Substitutions in a minibinder against a Microbacterium DUF2188 domain-containing protein

The target, a DUF2188 domain-containing protein from Microbacterium, was represented by this sequence: MNITWKQADHDVYVATRDGEYAGFVAVDGASHVLHDRHSRRLGSYPSLSAARSALESFGAPASASAHRPRRSARSRRRPSTARSR

The starting design was a minibinder of 93 residues: SSEGKEIFEILYDILEKYKKEGKKITAEEFAMAAIKKLKKRGFSISALAIGASAAANAAYDPDNSGSYVSVDKEKLIESMKSLPFDEYGLSWD

Here is the predicted structure of the unmutated complex.
Amino acid sequence: MNITWKQADHDVYVATRDGEYAGFVAVDGASHVLHDRHSRRLGSYPSLSAARSALESFGAPASASAHRPRRSARSRRRPSTARSR
Amino acid sequence: SSEGKEIFEILYDILEKYKKEGKKITAEEFAMAAIKKLKKRGFSISALAIGASAAANAAYDPDNSGSYVSVDKEKLIESMKSLPFDEYGLSWD
Repeated sequence: MNITWKQADHDVYVATRDGEYAGFVAVDGASHVLHDRHSRRLGSYPSLSAARSALESFGAPASASAHRPRRSARSRRRPSTARSR
Repeated sequence: SSEGKEIFEILYDILEKYKKEGKKITAEEFAMAAIKKLKKRGFSISALAIGASAAANAAYDPDNSGSYVSVDKEKLIESMKSLPFDEYGLSWD
């Protein structure tokens, strides 16, 4: 499913999916503040592209982890933490 | 207090205008119009979010998705009640 974006104002972009309102982004300086269709603030992003990807993550099948799990937290930095149960 | 009332009145005015003109409005179109009108009136980003969601929810009909639906005052009020006014420091009354 494609999310399409329409510009509502020079600093506001509205997302739609199949003619349904899906959320919007408001640009505030360098911040791109994303809200979903339920007025939930999903986050602030450094670019429109990043905000768009985040919305796709929340609206897509649960295959993508929108939180980008701390893969470095699960790295081999703690090889001995699994020593006990 | 007055912010929720102002948002409601703006949304209701948009809806009445479409109705008077016999025009179809979809949830997407209503949300877009809400954002434009609220922004023109100087509302905050959070108020834009509230208004867009209220408009989209009020125009949404699961049986007729994407089609114009009859939206009355009570449906619009109910749509606004479900939104996170408190989280944004906005008043609903």

The site on the target comprised a strand surface bearing Val12, Val14, Tyr21 and Phe24, bordered by Lys6, Asp9, Asp11 and Glu20, and a loop running from Asp36 to Arg41. The binder met it with its second and third helices and several loop residues. Every structure and every effect on binding described here was predicted by computer, and none was measured. Each candidate was made from, and compared with, the best design up to that point, called the template.

The first candidate combined Glu28 to Lys, Lys39 to Tyr and Tyr88 to Trp. Glu28 had formed a salt bridge with target Lys6, Lys39 had paired with target Asp9 and Asp11, and Tyr88 had hydrogen-bonded to the target backbone at Ser39 and Arg41. The candidate came out far behind in the prediction and could not be placed reliably on the target. Disrupting both charge pairings was a plausible cause, although no substitution was isolated.

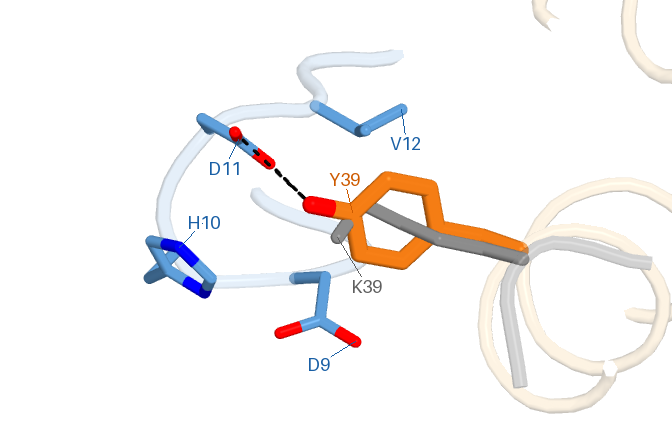
Binder Lys39 to Tyr near target Asp9, Asp11 and Val12, with the old side chain gray, the new one orange and target residues blue. These views use one predicted model apiece and draw its polar contacts as dashes; the text follows the consensus of the predictions, so the two can differ.

Ala31 to Gly removed a second-helix methyl group that had rested against target Tyr21. Predicted affinity decreased. The glycine kept no steady contact, so the loss probably reflected the missing nonpolar surface, and perhaps a less stable helix.

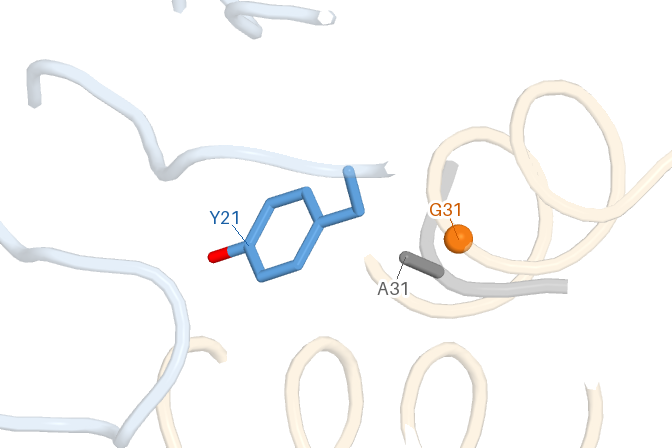
Binder Ala31 to Gly beside target Tyr21.

Lys39 to Arg altered the residue that lay against target Val12 and bridged to Asp9 and Asp11. The modelled interaction was essentially unchanged, and the template stood. Arginine preserved the salt bridges, suggesting that either cation suited this acidic patch.

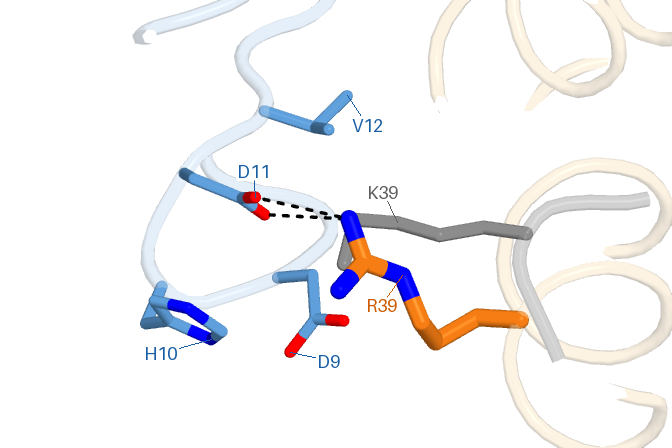
Binder Lys39 to Arg near target Asp9, Asp11 and Val12.

Ile50 to Ser changed a third-helix residue whose backbone had hydrogen-bonded to target Ser39. The predicted effect was neutral. Serine only grazed Ser39, and binder Tyr88 lost its hydrogen bonds to the target backbone, so these bonds appeared dispensable in this setting.

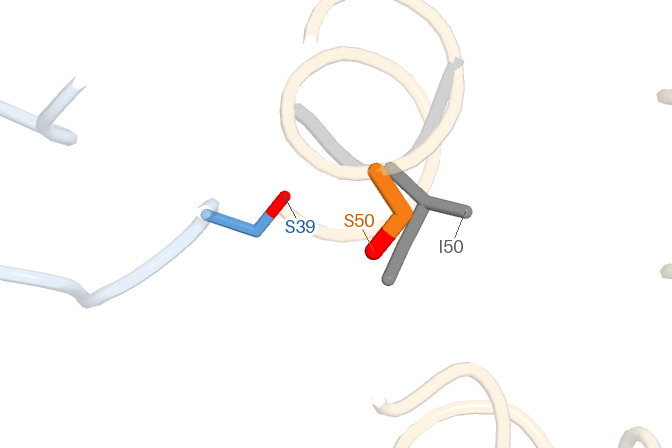
Binder Ile50 to Ser beside target Ser39.

The next candidate carried Ile35 to Trp, Lys39 to Ser and Pro84 to Ser. Ile35 had leaned on target Phe24, Lys39 had engaged the target's acidic patch, and Pro84 had touched target Ser39. The set was computed to be highly unfavorable, with no dependable binding arrangement. Tryptophan may have crowded the nonpolar center, but the other substitutions could have contributed.

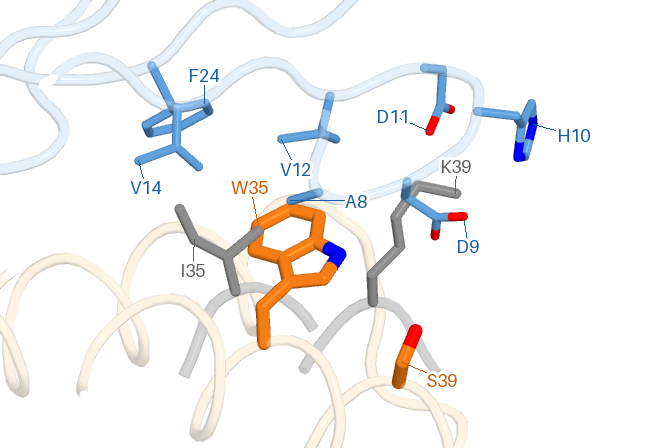
Binder Ile35 to Trp and Lys39 to Ser near target Asp9, Asp11, Val12 and Phe24.

Lys36 to Gly, Asn57 to Leu and Gly66 to Ala were introduced together. Lys36 had lain against target Ala8, while Asn57 and Gly66 had only brushed target Arg37 and Glu20, respectively. The modelled interaction got weaker. None of the new residues held a lasting contact, and the losses at these edge positions may have added up.

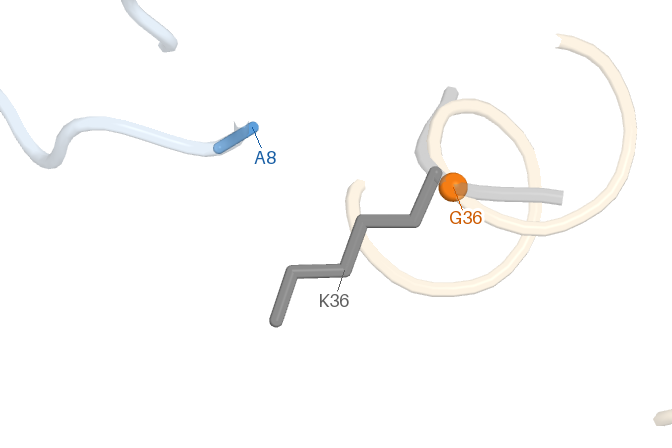
Binder Lys36 to Gly beside target Ala8.

Ile35 to Leu, Ala52 to Ser and Tyr60 to Asn replaced residues that had met target Phe24, Tyr21 and Glu20, in that order. Predicted affinity decreased sharply. The binder shifted, Leu35 lay against target Val12, Ser52 and Asn60 kept only marginal contacts, and binder Ile45 left Phe24. Looser packing on the target's aromatic rings was a likely explanation, though it could not be assigned to one substitution.

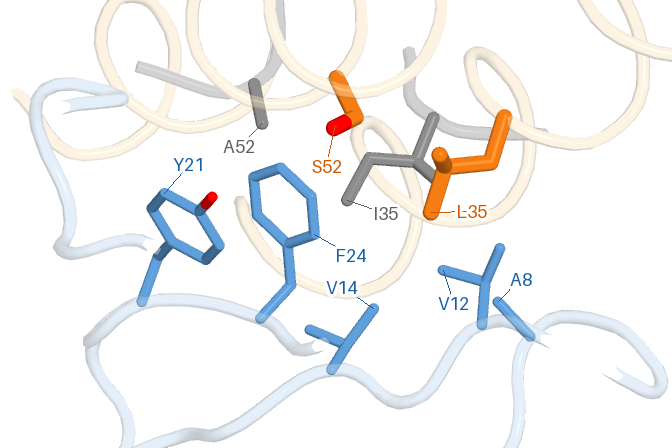
Binder Ile35 to Leu and Ala52 to Ser near target Val12, Tyr21 and Phe24.

Another candidate joined Ala49 to Asn, Ala52 to Asn and Tyr60 to Phe. Ala49 had nestled among target Phe24, His35 and Ser39, Ala52 against Tyr21, and Tyr60 against Glu20. The predicted effect was strongly negative, and the placement of the binder became uncertain. Larger, polar amides probably fitted poorly where methyl groups had met aromatic rings.

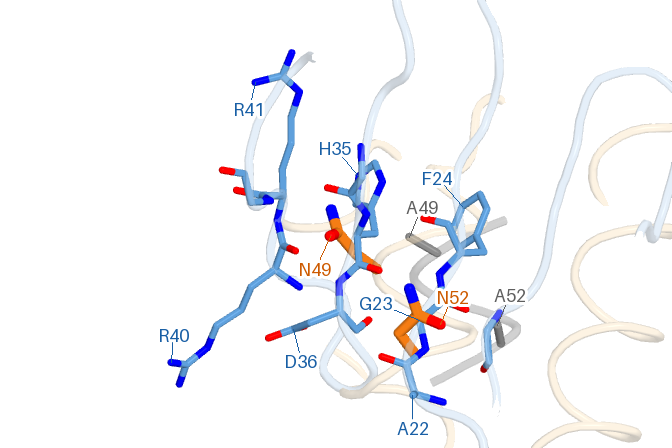
Binder Ala49 to Asn and Ala52 to Asn, overlaid on the template's pose, near target Phe24 and His35.

Tyr60 to Arg, on its own, changed the loop residue lying against target Glu20. This candidate came out ahead in the prediction and became the template. Arg60 formed a salt bridge with Glu20, which apparently outweighed any repulsion from the nearby target Arg37.

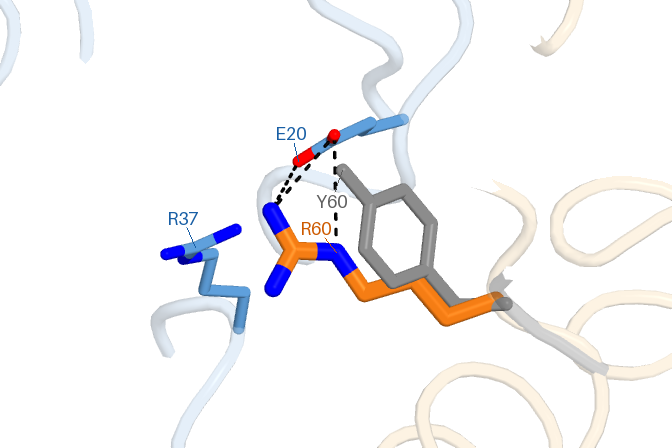
Binder Tyr60 to Arg, with the old binder overlaid on the new pose, near target Glu20 and Arg37.

Ala49 to Leu enlarged the side chain among target Phe24, His35 and Ser39. The substitution was computed to be unfavorable. Leucine retained the alanine's contacts, and binder Ala52 reached Phe24, but binder Lys36 and Lys39 parted from target Ala8 and Val12. The contacts did not clearly explain the result, although added bulk may have strained the fit.

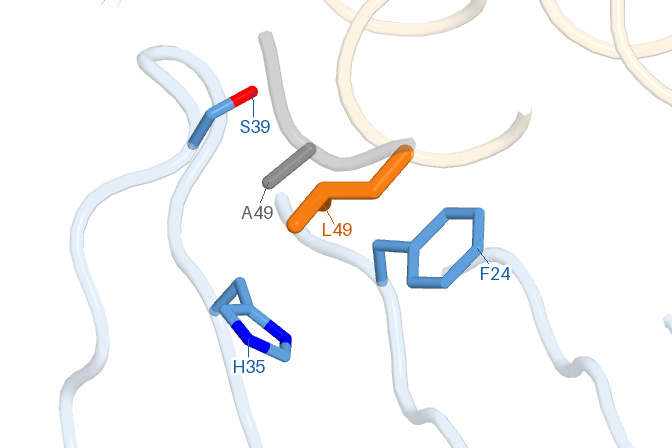
Binder Ala49 to Leu among target Phe24, His35 and Ser39.

Glu28 to Ser shortened a residue that, in this template, had bridged to target Lys6 and hydrogen-bonded to Thr16. Predicted affinity stayed about level, and the template was retained. Serine kept the bond to Thr16, which suggested that the salt bridge had contributed little.

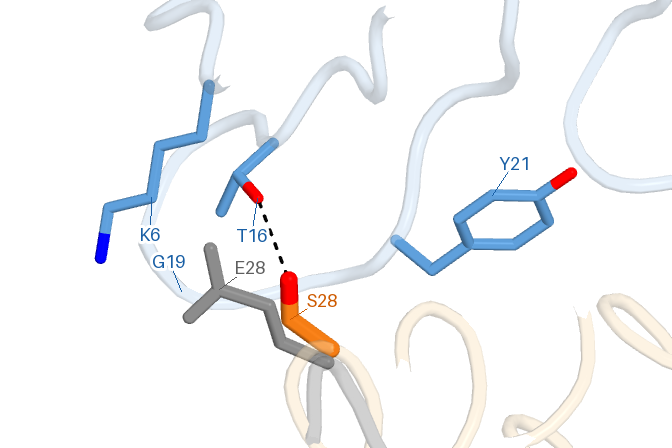
Binder Glu28 to Ser near target Lys6 and Thr16.

Ile45 to Thr, Ala49 to Glu and Asp86 to Asn were then combined. Ile45 had covered target Phe24, Ala26, Asp28 and Val33, Ala49 had adjoined Phe24 and His35, and Asp86 had made no steady contact. The modelled interaction got much weaker. Thr45 touched only target His35, to which Glu49 hydrogen-bonded, while binder Ser53 lost its hydrogen bonds to target Ser39. A larger, charged residue at position 49 may have displaced the helix, though its share was not isolated.

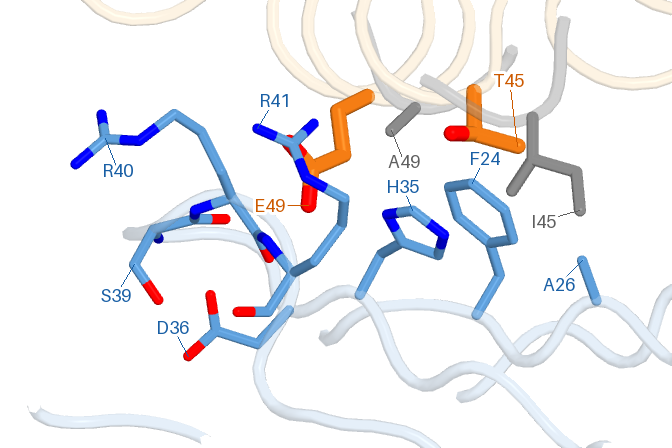
Binder Ala49 to Glu and Ile45 to Thr near target Phe24, Ala26, His35 and Ser39.

The following candidate contained Glu28 to Arg, Ala31 to Leu and Ile50 to Ala. Glu28 had paired with target Lys6, Ala31 had rested on Tyr21, and Ile50 now only skimmed Ser39. It came out far behind in the prediction, without a trustworthy docked structure. As serine had been tolerated at positions 28 and 50, the likelier causes were a positive charge facing Lys6, crowding at Tyr21, or both.

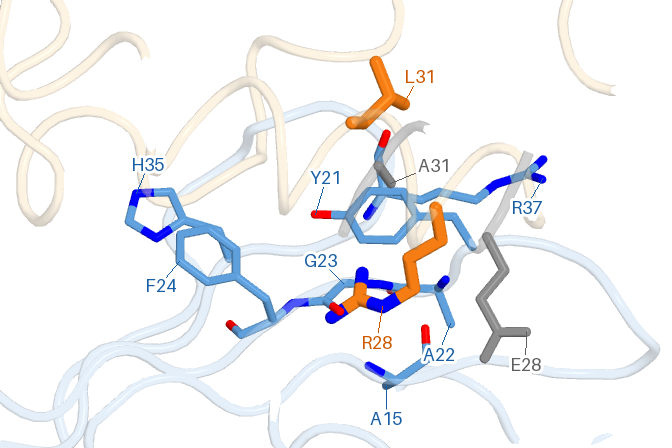
Binder Glu28 to Arg and Ala31 to Leu, overlaid on the template's pose, near target Tyr21 and Phe24.

Ile45 to Met, Arg60 to Gln and Pro84 to Arg affected the nonpolar contact around target Phe24 and Ala26, the salt bridge to Glu20, and the contact with Ser39. The predicted effect was negative. Met45 reached only Ala26, Gln60 scarcely met Glu20, and Arg84 found no stable partner. Giving up the salt bridge probably accounted for part of the decline.

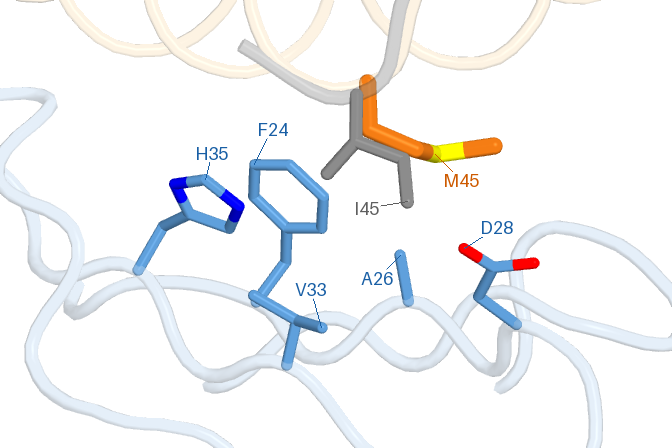
Binder Ile45 to Met near target Phe24, Ala26, Asp28 and Val33.

Pro84 to Ile replaced the loop proline that had touched target Ser39. The prediction showed no appreciable difference. Isoleucine made no persistent contact, and binder Tyr88 again lost its hydrogen bonds to the target backbone, implying that this binder loop carried little of the interaction.

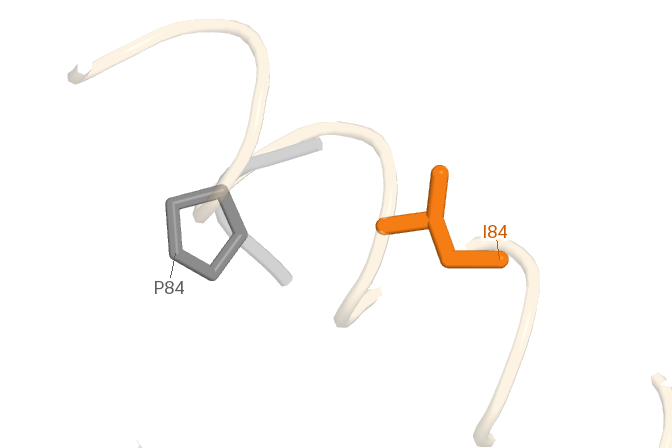
Binder Pro84 to Ile, with the old binder overlaid on the new pose and no target residue near enough to be drawn.

Lys39 to Asn removed the charge that had paired with target Asp9 and Asp11. The modelled interaction held about steady, and the template remained. Asparagine hydrogen-bonded to both aspartates and touched target Val12, while binder Lys40 took up a salt bridge with Asp9. Together these contacts seemed to compensate for the lost charge.

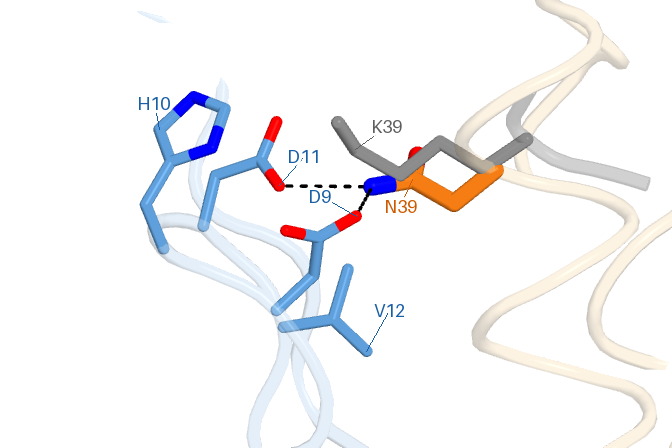
Binder Lys39 to Asn near target Asp9, Asp11 and Val12.

Ala52 to Arg put a long, charged side chain where a methyl group had met target Tyr21. Predicted affinity decreased steeply, and no convincing complex was obtained. The position probably lacked room for it and disfavored polar groups, consistent with the candidates carrying serine or asparagine there.

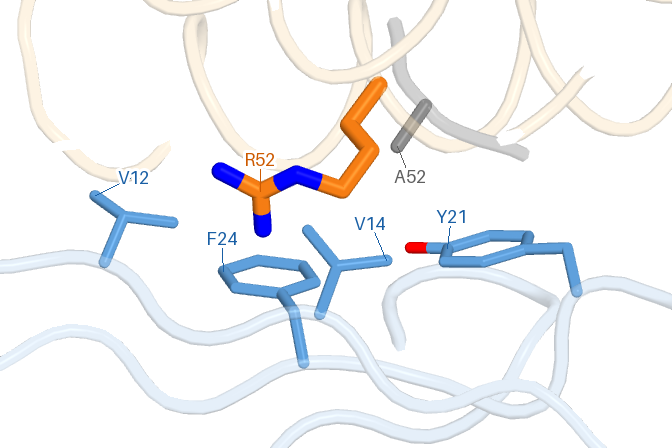
Binder Ala52 to Arg near target Tyr21 and Phe24.

Ile45 to Lys, Ala56 to Gly and Ser65 to Pro were made together. Ile45 had covered target Phe24, Ala26, Asp28 and Val33, Ala56 had touched Tyr21, and Ser65 had no steady contact in this template. The combination was computed to be favorable and was carried forward. Lys45 formed a salt bridge with target Asp11, lay along Val12 and Ala26, and hydrogen-bonded to the backbone of Val27. Gly56 only grazed Tyr21, Pro65 settled against target Gly19, and binder Asn57 gained hydrogen bonds to target Arg37. Lysine plausibly suited a spot where nonpolar surface bordered an acidic loop, but the gain could be credited only to the set.

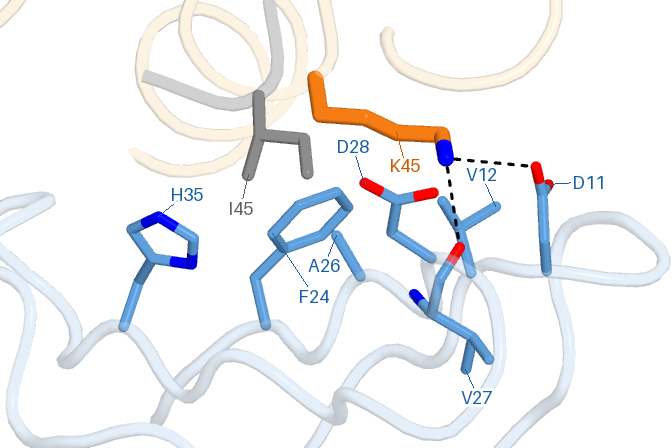
Binder Ile45 to Lys near target Asp11, Val12, Ala26 and Val27.

That candidate was the best design overall. It came out ahead of the starting design in the prediction, had a confidently modelled interface, and carried Tyr60 to Arg, Ile45 to Lys, Ala56 to Gly and Ser65 to Pro.

Its sequence was: SSEGKEIFEILYDILEKYKKEGKKITAEEFAMAAIKKLKKRGFSKSALAIGASAAGNAARDPDNPGSYVSVDKEKLIESMKSLPFDEYGLSWD

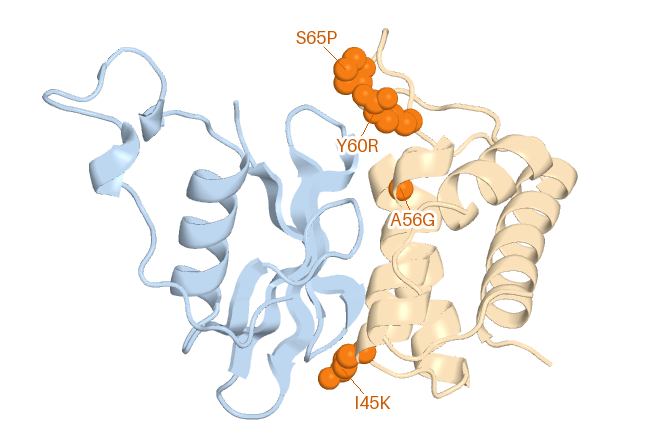
The final complex, with the target pale blue, the binder pale orange and side chains that differ from the start as orange spheres.

Overall, the predictions favored a close, nonpolar fit over the target's strands. Binder Ala31 and Ala52 met target Tyr21, Ala49 met Phe24 and His35, and Met32, Ile35 and Leu48 covered the surface from Ala8 to Phe24. No replacement tried at those alanines matched them. Glycine at 31, leucine at 49 and arginine at 52 were each unfavorable alone, whereas the evidence for keeping Ile35 came only from combined substitutions.

Around this center, the predictions favored polar groups complementary to the target. Arginine at binder position 60, facing target Glu20, gave the only gain traceable to a single substitution, while lysine at 45, facing Asp11, was favorable together with Gly56 and Pro65. Position 39 accepted lysine, arginine or asparagine opposite target Asp9 and Asp11, and in the best design Ser53 and Asn57 hydrogen-bonded to the target loop that holds Arg37 and Ser39. Positions 50 and 84 each tolerated a change, and position 28 accepted serine. The features the predictions argued against were bulky or polar side chains at positions 49 and 52, a change of size at 31 and, on less direct evidence, a positive charge at 28 facing target Lys6.